# Mutating a minibinder against an F5/8 type C domain

The surface this binder covers runs along a strand and loop near the target's N-terminus and spreads onto neighboring strands and loops. It offers exposed backbone for hydrogen bonding, a mix of aromatic and aliphatic side chains, and several charges. The target is an F5/8 type C domain-containing protein from Sporadotrichida, and the sequence may represent just one domain of it.

Target sequence: MEVKCATSFDERFDPNNVLNKDSKKFWVTTGLYPHELLIDLGGTKPINEIKFISTGARKIVIEGCKTTNASEFKKVGESKELMNKTGIQNETVRLTDAAPYCLIKFTIQEGWDDFTSVHNIDFN

Starting 64-residue minibinder: MEFVRVRLVDSDKWIEVPETLLKKVLRELKEKGKKSANLKYRYDGENIKIKAILVGKELKVIEQ

Every structure and outcome here is computed, and none reflects a measured affinity.

In the starting model, the binder's third strand lies along target residues Lys4 to Phe9, with binder Arg42 and Asp44 making backbone hydrogen bonds to target Ala6 and Lys4. The binder's helix meets the target from Leu32 to Glu36, and its N-terminus rests near target Cys5. Each trial mutates the baseline, meaning the best design so far, and is compared with it.

## Trial 1: Pro18Gly, Glu28Ala, Arg42Glu and Lys49Met

With these four mutations, the modelled interface deteriorates sharply, and the binder has no reliable placement. In the baseline, Pro18 rests on target Thr7 and Glu28 on target Leu32, while Arg42 and Lys49 form salt bridges with target Asp14 and Glu11. Removing both positive charges and putting a glutamate near Asp14 could be costly, as could trimming the other side chains, but the effects cannot be separated.

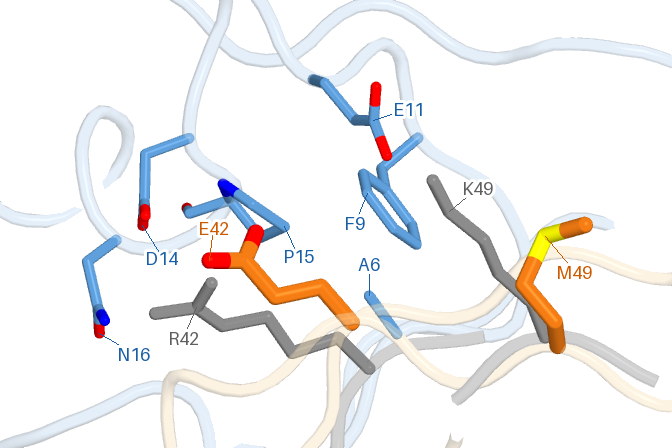
Arg42Glu and Lys49Met overlaid on the earlier pose, with old side chains in gray, new ones in orange and target residues, including Phe9, Glu11 and Asp14, in blue. In every panel, a dashed line is a polar contact in that particular model; the description keeps to bonds found in a majority of the models.

## Trial 2: Glu2Arg, Phe3Tyr, Asn47His and Lys49Leu

This combination is computed to be strongly unfavorable and leaves the binder's position uncertain. Before mutation, binder Glu2 grazes target Ser71, Phe3 sits against target Cys5, and Asn47 leans on target Phe9. Leucine cannot reproduce Lys49's salt bridge to target Glu11, though no single mutation can be blamed. The starting design remains the baseline.

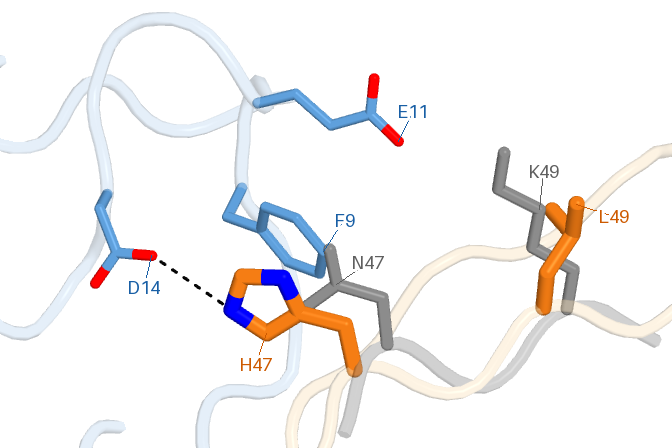
Asn47His and Lys49Leu beside target Phe9, Glu11 and Asp14.

## Trial 3: Lys24Tyr

The modelled interface deteriorates greatly. From the binder's helix, Lys24 lies against target Leu32 and Pro34 and hydrogen-bonds to the backbone of both. Tyrosine keeps only the packing on Pro34, and binder Asp44 ends up near the like charge of target Glu2. A bulky, rigid ring may fit this loop less readily than a flexible lysine.

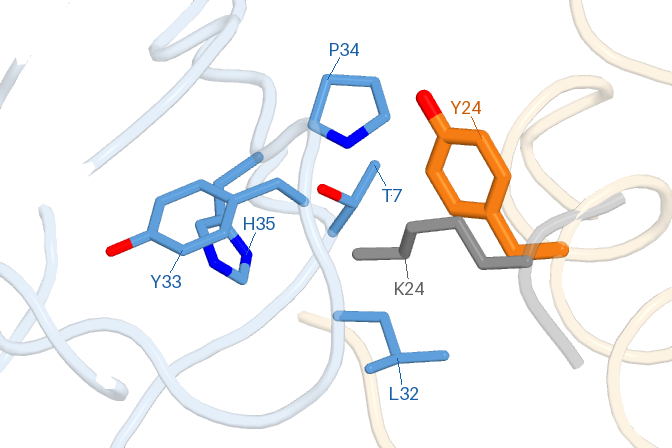
Lys24Tyr with target Leu32, Tyr33 and Pro34.

## Trial 4: Tyr41His

Histidine here is computed to be unfavorable. Tyr41, on the binder's third strand, packs against target Thr7, whereas the smaller ring only brushes Cys5, Ala6, Thr7 and Phe9. Binder Phe3 and Arg42 also lose their packing on target Cys5 and Ala6, and Asp44 approaches target Glu2. Although Arg27 gains contact with target Leu32, the picture suggests a looser fit along the strand.

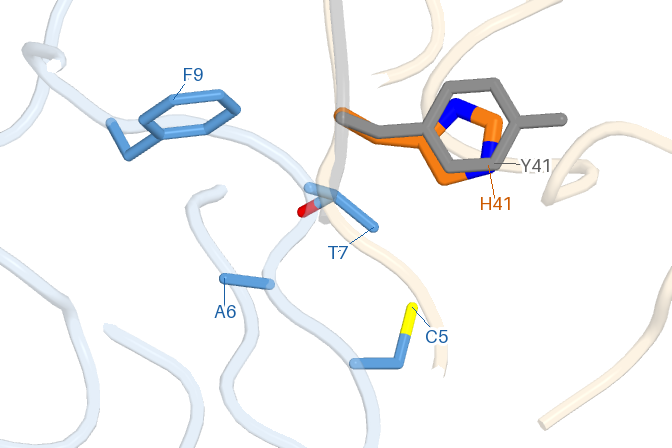
Tyr41His with target Cys5, Ala6, Thr7 and Phe9.

## Trial 5: Tyr41Ile

The modelled interface deteriorates with isoleucine too. It gives up the packing on target Thr7 and makes only glancing contact with Cys5, Ala6 and Phe9. Since both a polar ring and a branched hydrocarbon fall short, tyrosine's reach and broad face probably matter here. Tyr41 stays.

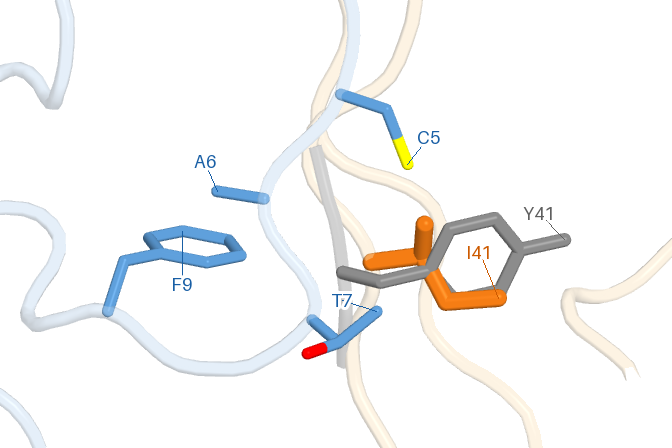
Tyr41Ile with target Cys5, Ala6, Thr7 and Phe9.

## Trial 6: Val6Lys, Lys24Ala, Leu39Val and Arg42Tyr

The modelled interface improves, and all four mutations enter the baseline. Binder positions 6 and 39 have no consistent target contact before or after. Ala24 gives up lysine's hydrogen bonds and its contact with target Pro34, but still touches Leu32. Nearby, binder Thr20 now packs on target Pro34, and Leu21 on target Thr7.

The largest change in contacts is at position 42. Tyrosine forfeits the salt bridge to target Asp14 but keeps the backbone hydrogen bond to Ala6 and the packing on Ala6 and Phe9. It also spreads over Val3, Lys4, Cys5 and Pro15 and hydrogen-bonds to Asn16. A ring tipped with a hydroxyl plausibly suits this partly nonpolar patch, although the credit belongs to the set as a whole.

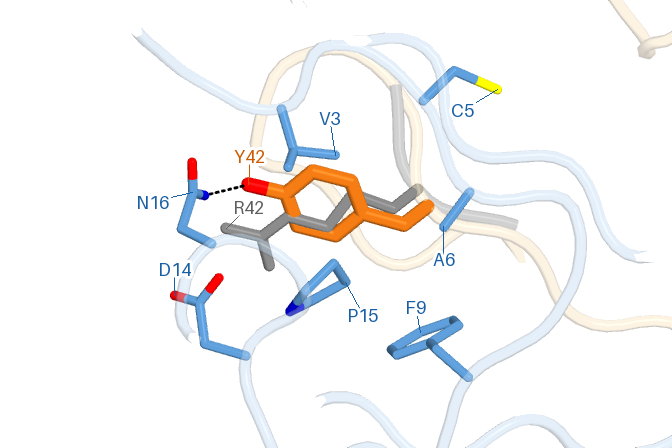
Arg42Tyr among target Val3, Cys5, Ala6, Phe9, Asp14, Pro15 and Asn16.

## Trial 7: Lys60Glu

This charge reversal is computed to be highly unfavorable, with no dependable binding pose. Lys60 sits on the binder's fifth strand and has no persistent contact with the target, so the contacts do not explain the result.

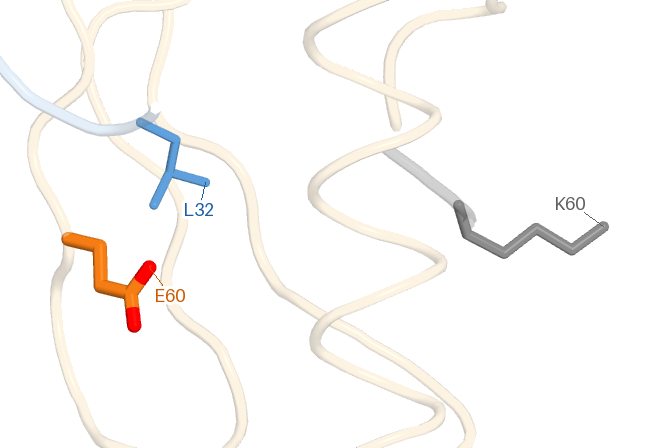
Lys60Glu overlaid on the earlier pose, with target Leu32.

## Trial 8: Glu46Lys

The modelled interface is essentially unchanged. Neither glutamate nor lysine at this position on the binder's fourth strand engages the target steadily, which fits the indifference to charge. The baseline keeps Glu46.

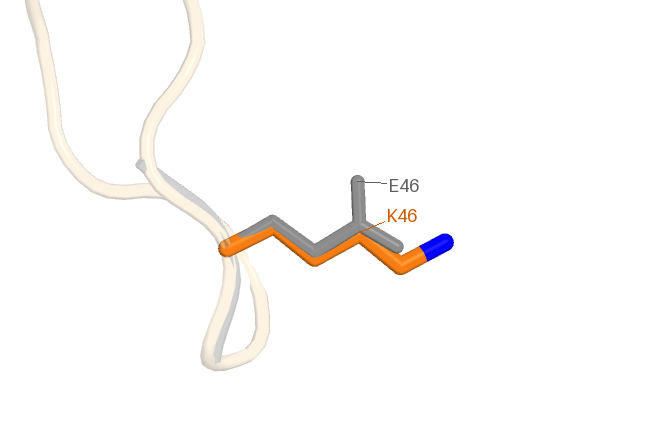
Glu46Lys, with no target residue near enough to draw.

## Trial 9: Lys34Leu

A large deterioration follows, and the model cannot place the binder with confidence. Lys34 lies in a binder loop without any regular target contact. Leucine might disturb that loop, but the interface itself offers no explanation.

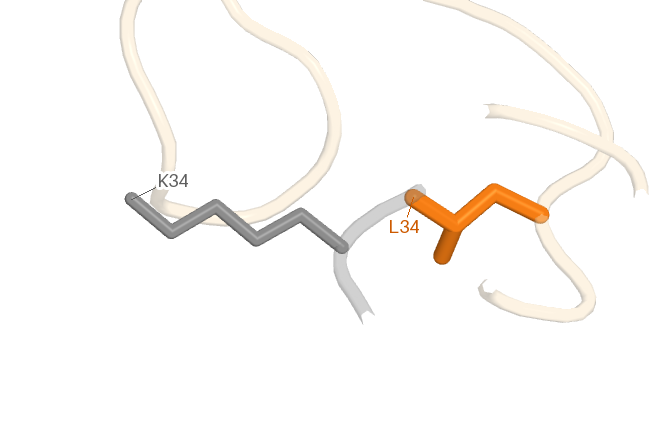
Lys34Leu overlaid on the earlier pose, with no target residue within drawing range.

## Trial 10: Met1Phe

Phenylalanine at the binder's N-terminus is computed to be very unfavorable, and no clear pose emerges. Met1 nestles against target Cys5, Glu36 and Leu38. Its slender, flexible side chain can bend between these neighbors in a way that a rigid ring probably cannot.

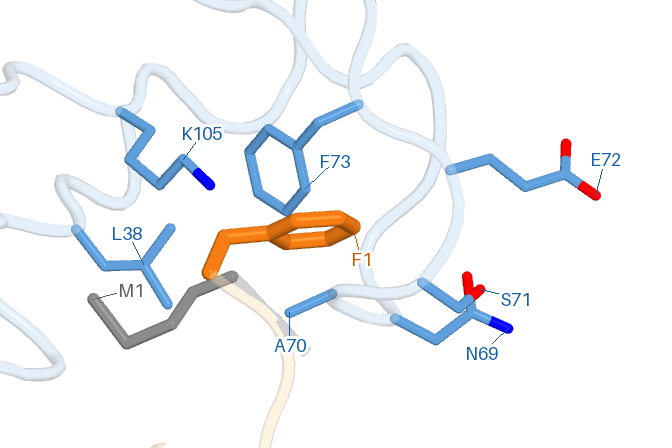
Met1Phe overlaid on the earlier pose, near target Leu38, Ala70, Phe73 and Lys105.

## Trial 11: Thr20Arg

The modelled interface deteriorates badly. Thr20, in the binder's helix, packs on target Pro34 and Glu36 and hydrogen-bonds to Glu36. Arginine still lies against Glu36 and forms salt bridges with it and with target Glu63, but it loses Pro34 and brings its charge close to target Lys105. The new salt bridges apparently cannot make up for that repulsion and the loss of threonine's compact fit.

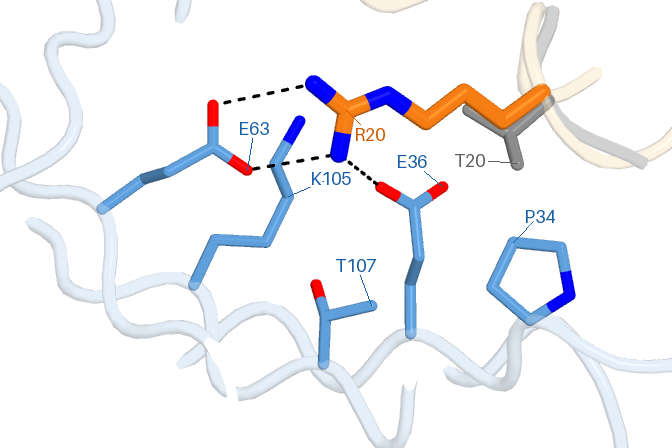
Thr20Arg with target Pro34, Glu36, Glu63 and Lys105.

## Trial 12: Leu21His

This mutation is computed to be strongly unfavorable. Like leucine, histidine packs on target Thr7, and it adds a hydrogen bond to that residue's backbone. Elsewhere on the binder's helix, however, Thr20 loses its hydrogen bond to target Glu36, and Arg27 its bond to the backbone of target Tyr33. Accommodating the polar ring may shift the helix, so that a local gain costs more farther away.

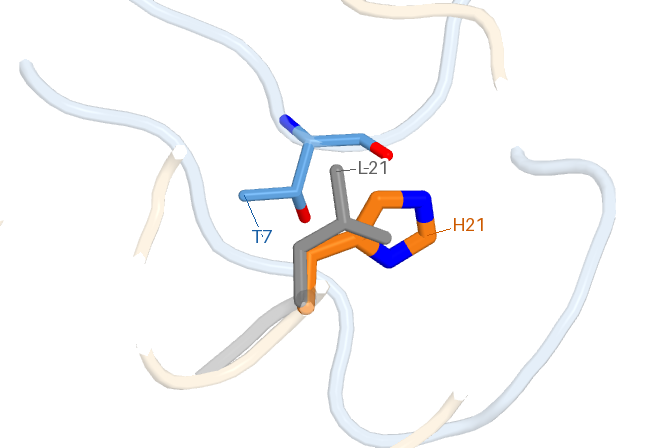
Leu21His beside target Thr7.

## Trial 13: Phe3Trp

The modelled interface deteriorates severely, leaving no trustworthy pose. Phe3, on the binder's first strand, presses against target Cys5, as do binder Met1 and Tyr43. Tryptophan's double ring may be too large for this shared space.

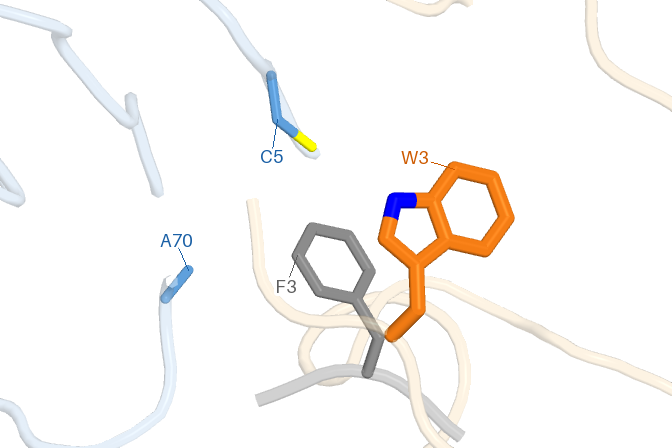
Phe3Trp overlaid on the earlier pose, with target Cys5 and Ala70.

## Trial 14: Tyr43Trp

Tryptophan is computed to be very unfavorable here as well, and the binder's placement becomes uncertain. Tyr43 packs on target Cys5 and lies between the two binder residues that hydrogen-bond to the backbone of the target's strand. Extra bulk could push the strands apart, though there is no reliable structure to confirm it.

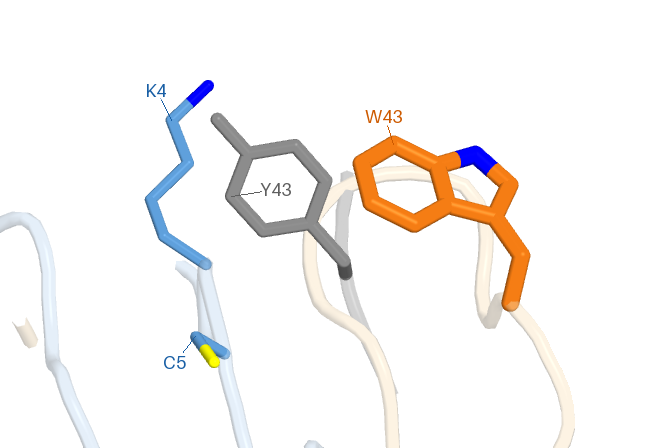
Tyr43Trp overlaid on the earlier pose, with target Lys4 and Cys5.

## Trial 15: Lys40Ser

The modelled interface improves, so Ser40 joins the baseline. Lys40, on the binder's third strand, lies against target Phe9 and Glu11. Serine lets go of Glu11, keeps the packing on Phe9 and gains a backbone-to-backbone hydrogen bond with it. The shorter side chain may let the main chains approach and extend their pairing. The improvement comes even though binder Thr20 and Leu21 lose their packing on target Pro34 and Thr7.

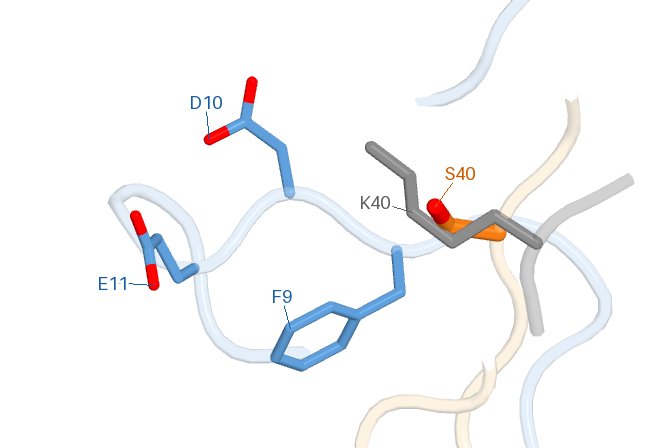
Lys40Ser with target Phe9, Asp10 and Glu11.

## Trial 16: Tyr42Trp

The larger ring is computed to be unfavorable. Tryptophan keeps the backbone bond to target Ala6 and the packing on Cys5, Ala6, Phe9 and Pro15. It adds contact with Asp14 and a hydrogen bond to the backbone of Val3, but loses tyrosine's packing on Val3 and Lys4 and its bond to Asn16. Binder Thr20 regains target Pro34, while Ser40 loses its backbone bond to target Phe9. Tyrosine's shape and hydroxyl seem the better match, and it stays.

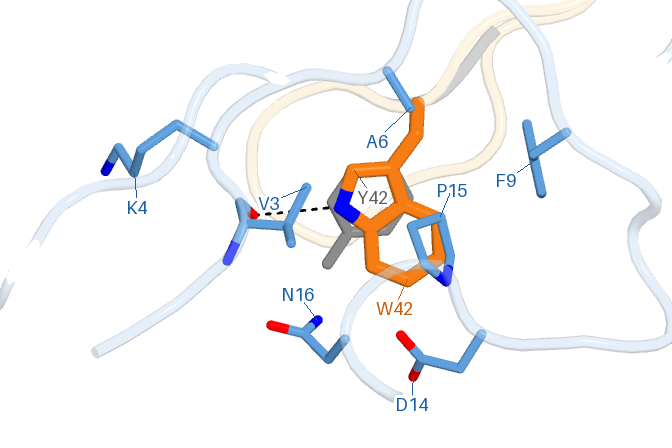
Tyr42Trp among target Val3, Lys4, Ala6, Phe9, Asp14, Pro15 and Asn16.

## Trial 17: Tyr43Leu

With leucine, the modelled interface improves, and the mutation is carried forward. Leu43 packs on target Cys5 just as tyrosine does, and binder Thr20 recovers its contact with target Pro34. The contacts change little, but leucine, tyrosine and tryptophan fare progressively worse as they grow, suggesting that this spot suits a compact hydrophobic side chain.

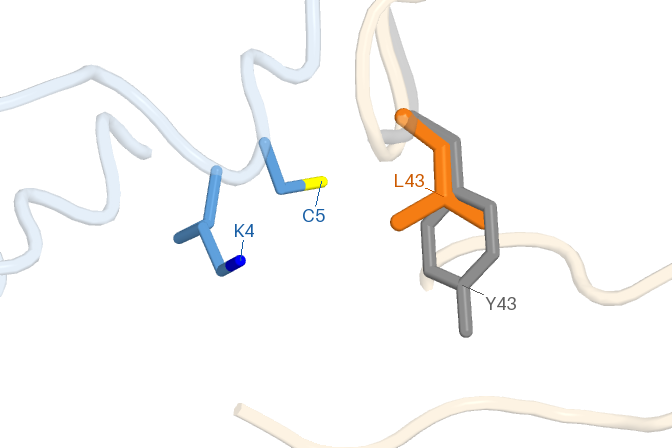
Tyr43Leu beside target Lys4 and Cys5.

## Trial 18: Val25Phe

The modelled interface deteriorates, and Val25 is retained. From the binder's helix, valine only skims target Leu32, while phenylalanine packs against it. Meanwhile, binder Ser40 gains a hydrogen bond to the backbone of target Phe9 but stops packing on that residue. The added bulk may alter how the binder sits, although these contacts give no clear cause.

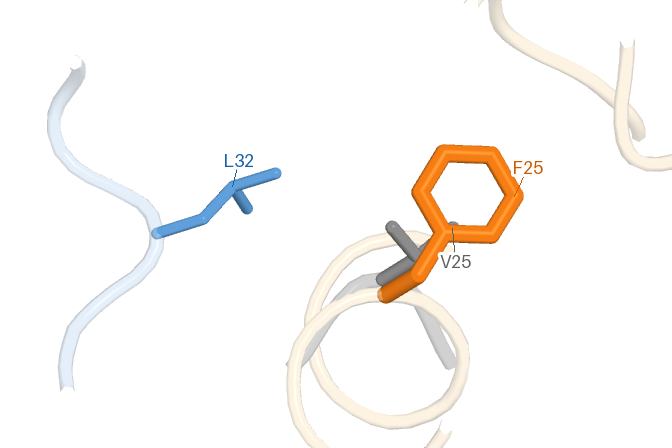
Val25Phe beside target Leu32.

## The resulting design

The best design is the baseline from trial 17, carrying Val6Lys, Lys24Ala, Leu39Val, Lys40Ser, Arg42Tyr and Tyr43Leu. Its interface is confidently predicted and is computed to be far more favorable than the starting one.

Final sequence: MEFVRKRLVDSDKWIEVPETLLKAVLRELKEKGKKSANVSYYLDGENIKIKAILVGKELKVIEQ

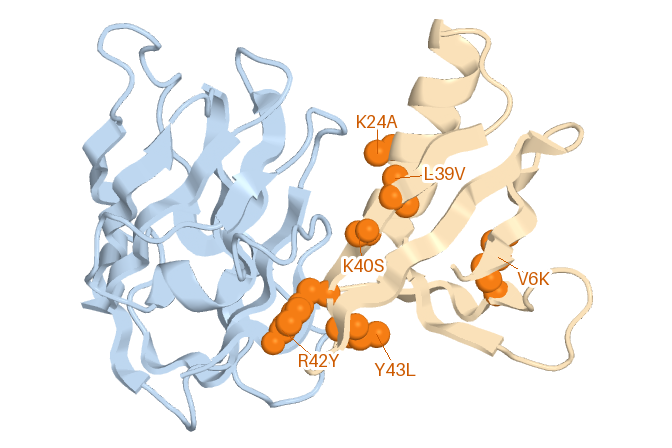
The whole final complex, with the target in pale blue, the binder in pale orange and side chains that differ from the start as orange spheres.

## What this target wants from a binder

The predictions favor a strand that follows the target from Lys4 to Phe9, with binder positions 40, 42 and 44 making backbone hydrogen bonds to target Phe9, Ala6 and Lys4. Along it, they prefer a small serine at 40, a tyrosine at 41 reaching target Thr7, and a tyrosine at 42 spanning the patch from target Val3 to Pro15 and bonding to Asn16.

Around target Cys5, they favor hydrophobic side chains of restrained size: flexible Met1, Phe3 and compact Leu43. On the binder's helix, they favor a short hydrogen-bonding threonine at 20 for target Glu36 and leucine over histidine at 21. Arg27 bonds to the backbone of target Tyr33, while Ala24, tested only alongside other mutations, and Glu28 rest on target Leu32.

The predictions weigh against larger rings at binder positions 1, 3, 24, 25, 42 and 43, smaller side chains at 41, and arginine at 20, near target Lys105. They also favor keeping binder Lys34 and Lys60, for reasons the contacts do not reveal. Throughout, a new salt bridge or hydrogen bond is a poor guide on its own, and has to be weighed against what the rest of the modelled interface loses.